# Side-chain swaps in a minibinder for a DUF1488 protein

The target was a DUF1488 domain-containing protein from Paraburkholderia sp. PGU19.

Target sequence: MAASNELRIMRRGGDLFFNHVYDDTILMIQVTHECLADVFGSEGAPDQDVKTLQANLSAIVKVATEKALRGEASPIRVTVADF

Starting binder: MSELSPEEKERRLRRIAEEYGRELKALGVKSVRFVIPAGGDALARIEILIREDGEVEVRIIDEEEFERASDEDFREGLDMLRDSVEELKERRRR

Predicted structure:
Amino acid sequence: MAASNELRIMRRGGDLFFNHVYDDTILMIQVTHECLADVFGSEGAPDQDVKTLQANLSAIVKVATEKALRGEASPIRVTVADF
Amino acid sequence: MSELSPEEKERRLRRIAEEYGRELKALGVKSVRFVIPAGGDALARIEILIREDGEVEVRIIDEEEFERASDEDFREGLDMLRDSVEELKERRRR
């Protein structure tokens, strides 16, 4: 039974990093702490940031893949400015 | 200090890249771009290119950061890569 909806998330410097498979490439996406708080309403605790990322994953991935299509290198940074 | 020398870390990376490279080629993947954490906020960028003949080319873009990565950080980066490859295999298993 492959119930692999668990996302491995790495936290560094307050930011969250995860991999996303897009087309023929595996991308690393970095979401800033500020983005999670200011755009998505996280209260800022590490557990809340992870939950906020997971709850808004589609929007974050959409921005990241658009940036990758424009040629941005990994890690693809998703910031407040992107919303 | 890391128990793995930079040479041993590089050998392990290349071995894993070769193993995954054959699987990724069969799945149509041409490149993998990922990072390994390295002390503080630093990241070591790594690119694996999968050639049409099945050979892989491993590029360690941030060599100094790669050398500084702890064993735990190195394993974490490779684990994230492994999970992504397994997810891709599951999505394309038909």
């Amino acid at each position: 039974m492959a119930a692999s909806n668990e996302l491995r998330i790495m936290r560094r410097g307050g930011d969250l990093f995860f991999n996303h498979v897009y087309d023929d490439t595996i991308l690393m996406i970095q979401v800033t702490h500020e983005c999670l708080a200011d755009v998505f309403g996280s209260e800022g605790a590490p557990d809340q940031d992870v939950k906020t990322l997971q709850a808004n994953l589609s929007a974050i991935v959409k921005v990241a893949t658009e940036k990758a299509l424009r040629g941005e290198a990994s890690p693809i940074r998703v910031t407040v400015a992107d919303f | 200090m890391s128990e793995l020398s930079p040479e041993e870390k590089e050998r392990r990376l290349r071995r894993i890249a070769e193993e995954y490279g054959r699987e990724l080629k069969a799945l149509g993947v041409k490149s993998v771009r990922f990072v390994i954490p390295a002390g503080g906020d630093a990241l070591a960028r790594i690119e694996i290119l999968i050639r049409e003949d099945g050979e892989v080319e491993v590029r360690i873009i941030d060599e100094e950061e790669f050398e500084r990565a702890s064993d735990e950080d190195f394993r974490e980066g490779l684990d994230m890569l492994r999970d992504s490859v397994e997810e891709l295999k599951e999505r394309r298993r038909r």

All structures and binding outcomes here are predictions, with no affinity measurements behind them.

## S84Q

Swapping S84Q into the binder's third helix left predicted binding about the same. Neither the start nor this candidate settled convincingly on the target, so the longer polar side chain had no reliable contacts to interpret. The start was retained.

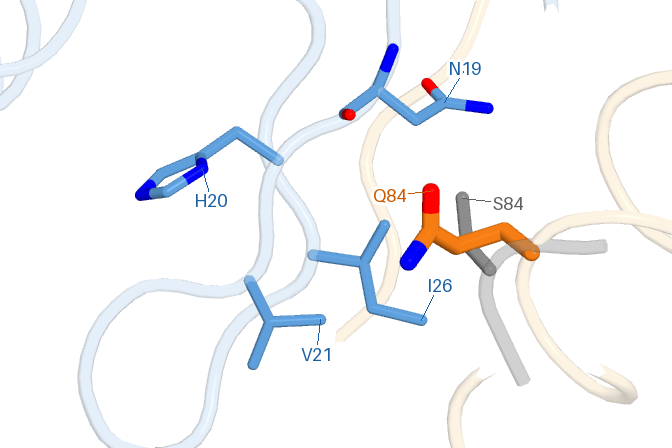
S84Q with target N19, H20, V21 and I26, showing the old side chain in gray, the new in orange and target residues in blue. Only one of the repeated predictions is pictured each time, with dashes for its possible hydrogen bonds; the text follows the consensus of the predictions, so the two can differ.

## G28Q, E76D, D83N and S84Y

Combining G28Q in a binder loop with E76D, D83N and S84Y in the third helix gave a candidate predicted to bind worse. Its placement remained uncertain, so contacts could not explain the decline, and all four swaps were dropped.

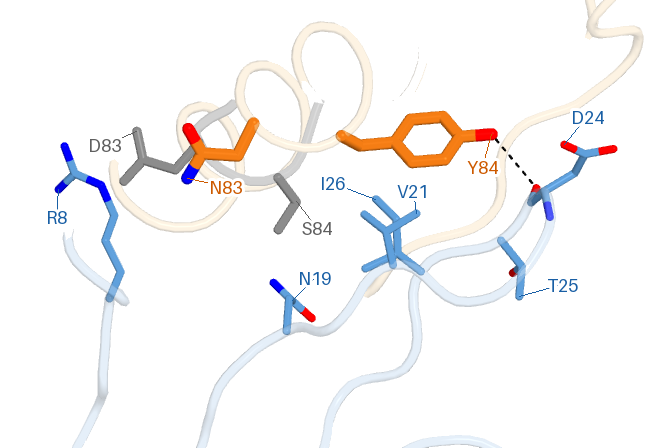
S84Y and D83N with target R8, N19, V21 and I26.

## R33F

With R33F in the binder's first strand, the modelled interface improved. A well-defined complex emerged: the backbone of F33 hydrogen-bonded to target N19 and to the backbone of target I26, and the residue packed against target S74. A flat, uncharged ring probably suited this strand pairing better than a long, charged arginine. This became the best design so far.

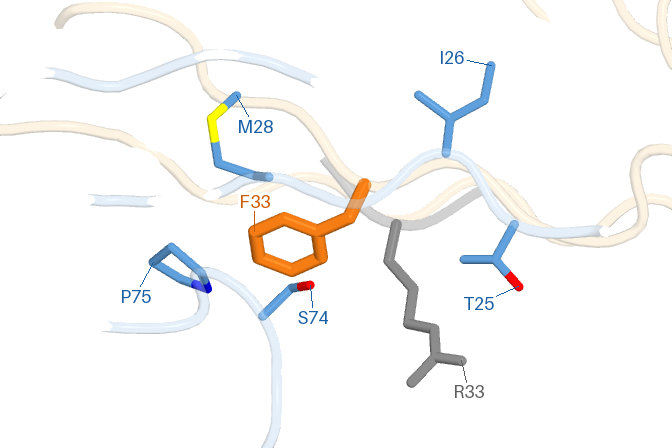
R33F with target T25, I26, M28, S74 and P75.

## K30R

The binder loop swap K30R made no real difference to predicted binding. Both side chains are positive, and both gave the same salt bridge, packing and backbone hydrogen bond with target D24. Lysine stayed.

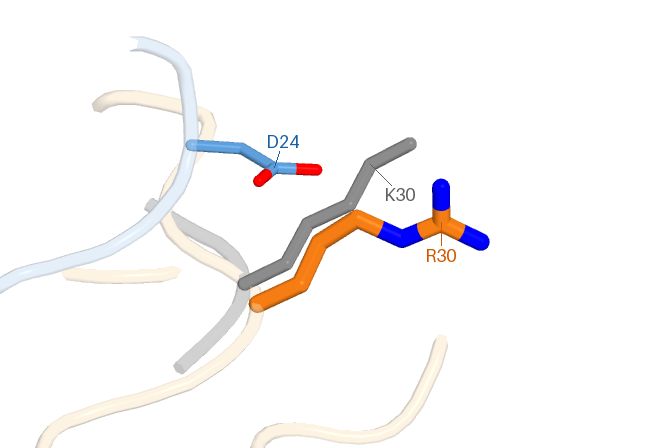
K30R with target D24.

## V35Y

The modelled interface deteriorated with V35Y in the binder's first strand. Valine had packed against target M10 and M28, whereas tyrosine left the binder without a dependable placement. Its bulky ring may not have fitted against these methionines, and valine was kept.

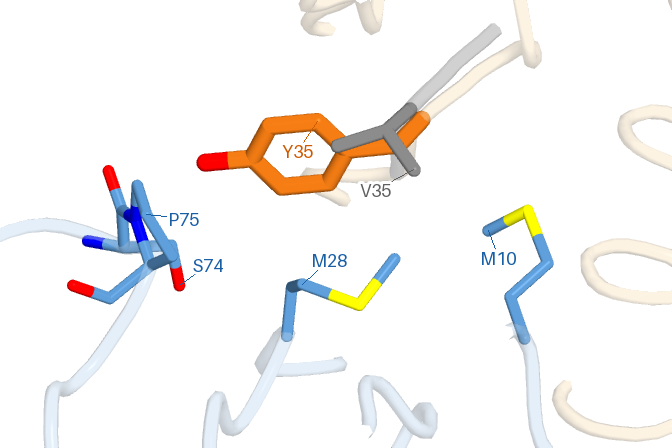
V35Y with target M10, M28, S74 and P75.

## P37G

Further along that strand, P37G left predicted binding essentially unchanged. Proline had rested on target M10 and R12, which glycine only grazed, suggesting that this packing contributed little. The swap was not adopted.

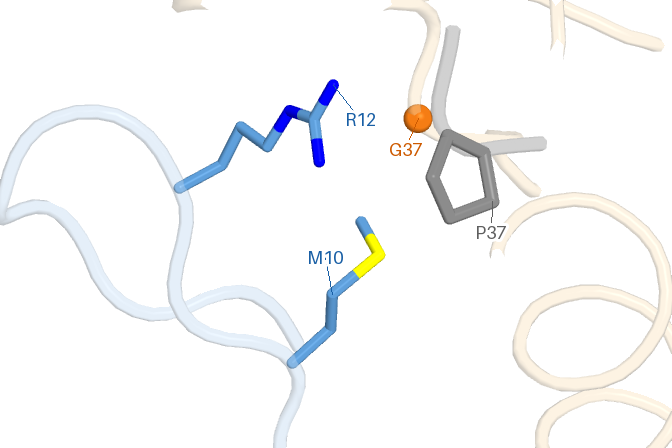
P37G with target M10 and R12.

## F33M, L43K, R45Q and R91K

A candidate carrying F33M in the first strand, L43K and R45Q in the second, and R91K in the third helix was predicted to bind worse. It no longer docked reliably. Previously, binder F33 had paired with the target strand, L43 had packed on target R12 and F17, R45 had lain against target P75, and R91 had just brushed target V21. Losing a ring or placing a positive charge near target R12 could each have hurt, but their effects were inseparable here. None was kept.

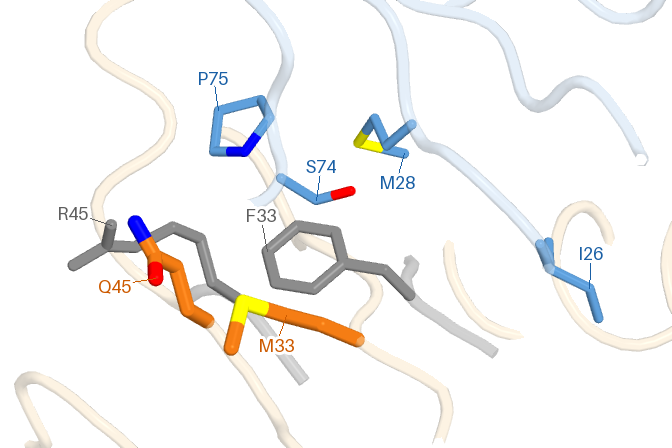
F33M and R45Q with target I26, M28, S74 and P75.

## S84T

S84T, in the binder's third helix, improved the modelled interface. Serine had hydrogen-bonded to and packed against target N19. Threonine did the same and also reached target I26, so its added methyl group plausibly supplied nonpolar contact while preserving the hydroxyl. The swap was carried forward.

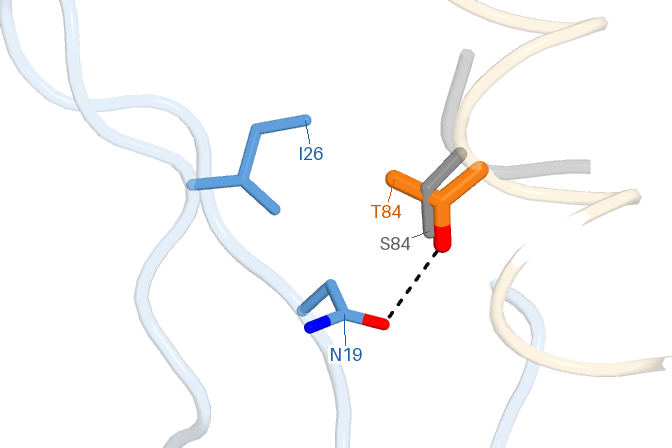
S84T with target N19 and I26.

## V29I

The binder was predicted to bind better with the loop swap V29I. Valine had packed on target I26, and isoleucine extended that contact to target D24. Binder F33 also gained packing against target T25. The slightly longer side chain may have seated this stretch more snugly, and it joined the best design so far.

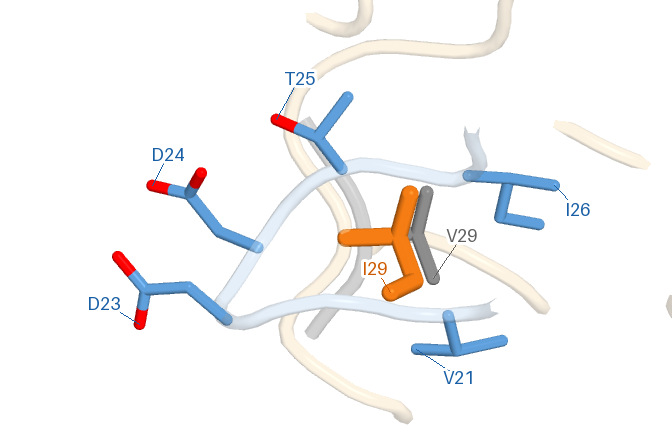
V29I with target V21, D23, D24, T25 and I26.

## I29V, K30E, A38N and R91K

The modelled interface deteriorated sharply under I29V and K30E in the loop, A38N in the first strand and R91K in the third helix. Valine gave up the packing on target D24, and glutamate replaced the salt bridge to that aspartate with a like-charge encounter. Binder positions 38 and 40 both lost backbone hydrogen bonds to target R12, while position 91 had no stable contact before or after.

Charge repulsion was a likely contributor, alongside the reversal of the helpful V29I, but neither could be assigned the whole loss. The candidate was discarded.

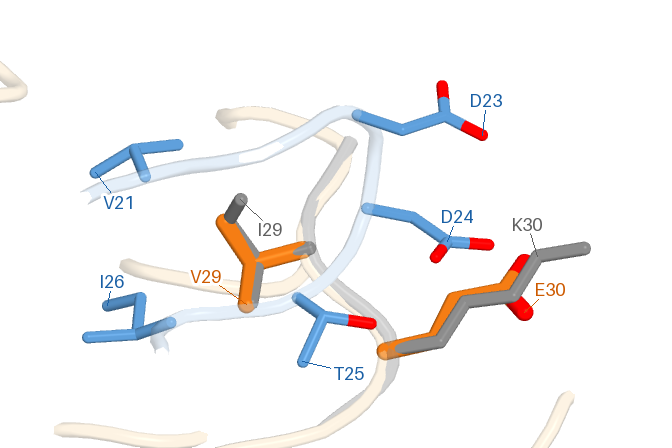
I29V and K30E with target D23, D24, T25 and I26.

## S31A, V32M, G40S and E90R

Together, S31A and V32M in the first strand, G40S in a loop and E90R in the third helix improved the modelled interface. Alanine retained the backbone pairing with target I26 but lost serine's hydrogen bonds to target D24 and T25. Methionine packed on target I26, as valine had. Position 40 exchanged its backbone hydrogen bond to target R12 for one to the backbone of target G13, and position 90 still made no lasting contact.

Elsewhere, binder G39 took over from A38 in hydrogen-bonding to target R12, and binder E76 formed a salt bridge with that arginine. Binder T84 lost its packing on target I26, and binder E87 came near the like-charged target E6. The rearrangement around target R12 may have outweighed these costs, though no swap could be credited alone. All four were carried forward.

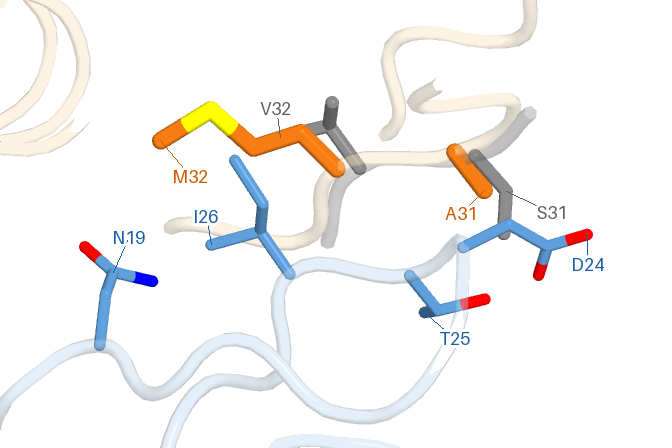
S31A and V32M with target N19, D24, T25 and I26.

## F33R, P37Y, F66W and G77K

Predicted binding was far worse with F33R and P37Y in the first strand, F66W in the second helix and G77K in the third. The binder's position became uncertain, leaving no trustworthy counterpart to F33's strand pairing or P37's packing on target M10 and R12. Binder F66 had made no steady contact, and G77 had only skimmed target M10. Restoring arginine, present in the poorly docked start, was a natural suspect, although the other swaps all added bulk. The set was rejected.

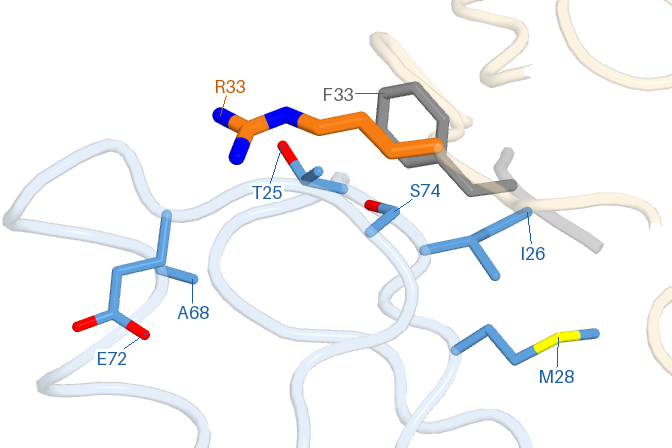
F33R with target T25, I26, M28 and S74.

## F33M

On its own, F33M in the binder's first strand made the modelled interface deteriorate markedly. Methionine preserved the backbone hydrogen bonds to target N19 and I26 and the packing on target S74, losing only the contact with target T25. That small change hardly explained so large a decline. A flexible chain may have supported the site less well than a rigid ring, and phenylalanine stayed.

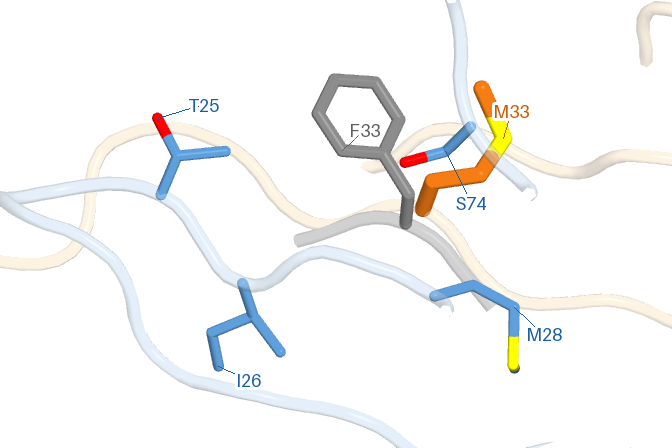
F33M with target T25, I26, M28 and S74.

## E76M

With E76M in the third helix, the candidate was predicted to bind worse. Methionine still packed on target M10 but could not form glutamate's salt bridge to target R12. Binder L43 and T84 gained packing on target R12 and I26 respectively, and binder E87 drew away from target E6, yet these changes apparently failed to make up for the lost charge pair. Glutamate was retained.

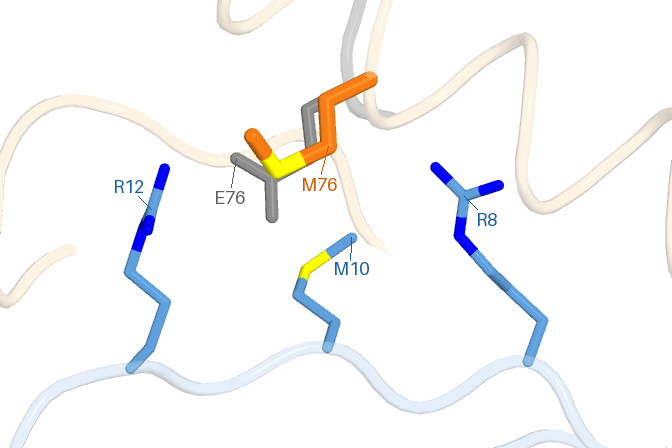
E76M with target R8, M10 and R12.

## F33H

Predicted binding held roughly steady with F33H in the first strand. Histidine kept the backbone hydrogen bonds and the packing on target S74, adding a hydrogen bond to that serine. Binder L43 and L88 picked up packing on target R12 and I26 respectively.

Like methionine, histidine lost the contact with target T25, so that loss alone was unlikely to explain methionine's result. A flat ring was the feature shared by the two favored residues. The best design so far kept F33.

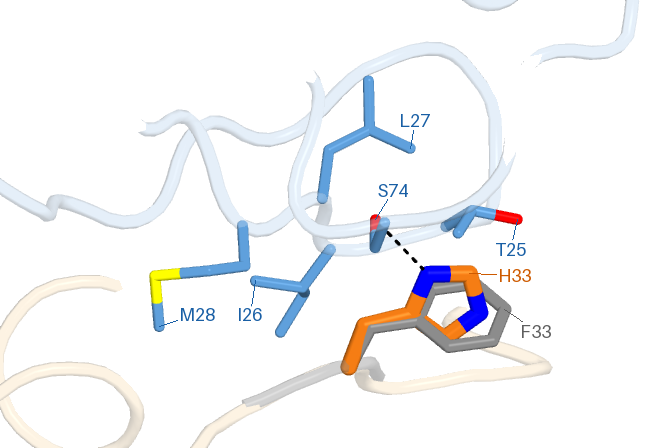
F33H with target T25, I26, L27, M28 and S74.

## K30R, P37W, G39E and M80E

The loop swaps K30R and G39E, with P37W in the first strand and M80E in the third helix, gave a candidate predicted to bind far worse. Arginine again preserved the contacts with target D24. Tryptophan touched target R12 and F17 but left target M10, and position 39 lost its backbone hydrogen bond to target R12.

Binder M80 had packed against target R8, M10, F18 and M28. Glutamate formed a salt bridge with R8 but abandoned F18 and M28. Binder A31 gained packing on target T25, while V35 lost target M10 and M28, and L43 lost target F17. Disruption of this hydrophobic patch probably mattered, though the individual swaps could not be disentangled. None was adopted.

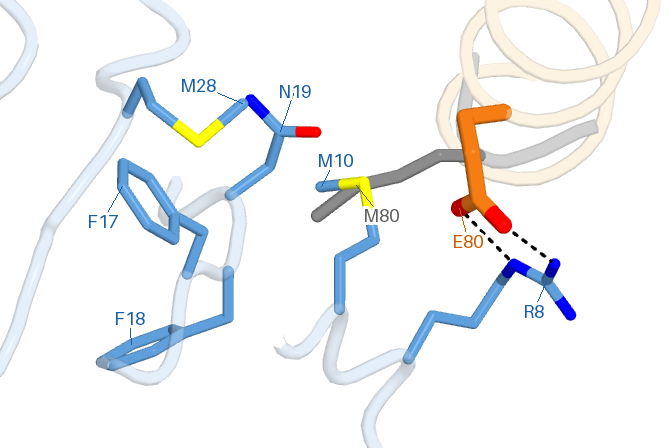
M80E with target R8, M10, F17, F18 and M28.

## The final design

The best design overall carried V29I, S31A, V32M, R33F, G40S, S84T and E90R. It had a confidently modelled interface and was predicted to bind far better than the start.

Final binder: MSELSPEEKERRLRRIAEEYGRELKALGIKAMFFVIPAGSDALARIEILIREDGEVEVRIIDEEEFERASDEDFREGLDMLRDTVEELKRRRRR

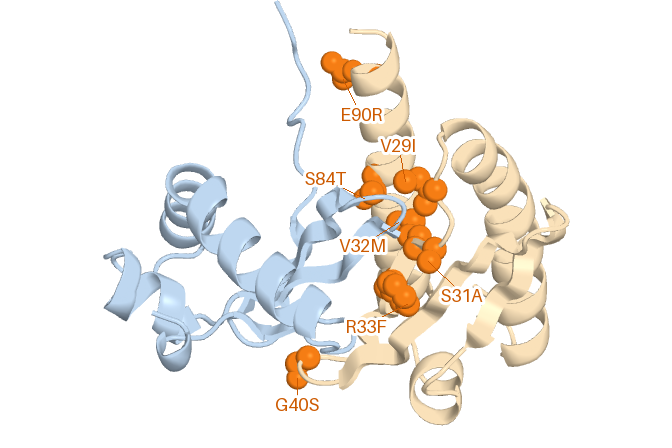
The final complex, with the target pale blue, the binder pale orange and side chains changed from the start as orange spheres.

## What this target wants from a binder

The predictions favored a binder strand paired with the target backbone at I26, with a flat ring, phenylalanine or histidine, at binder position 33. Isoleucine was preferred to valine at 29, and threonine to serine at 84, beside target N19. Compact V35 and nonpolar M80 covered the patch around target M10 and M28, while binder L43 met target F17.

Complementary charges surrounded this packing: lysine or arginine at binder 30 for target D24, binder D73 and E76 for target R12, and binder D83 for target R8. Among these, only the charge at 76 was removed in isolation.

The single swaps argued against arginine or methionine at 33, tyrosine at 35 and methionine in place of E76. Glutamate at 30 or 80 also looked unfavorable, though that evidence came only from combined swaps.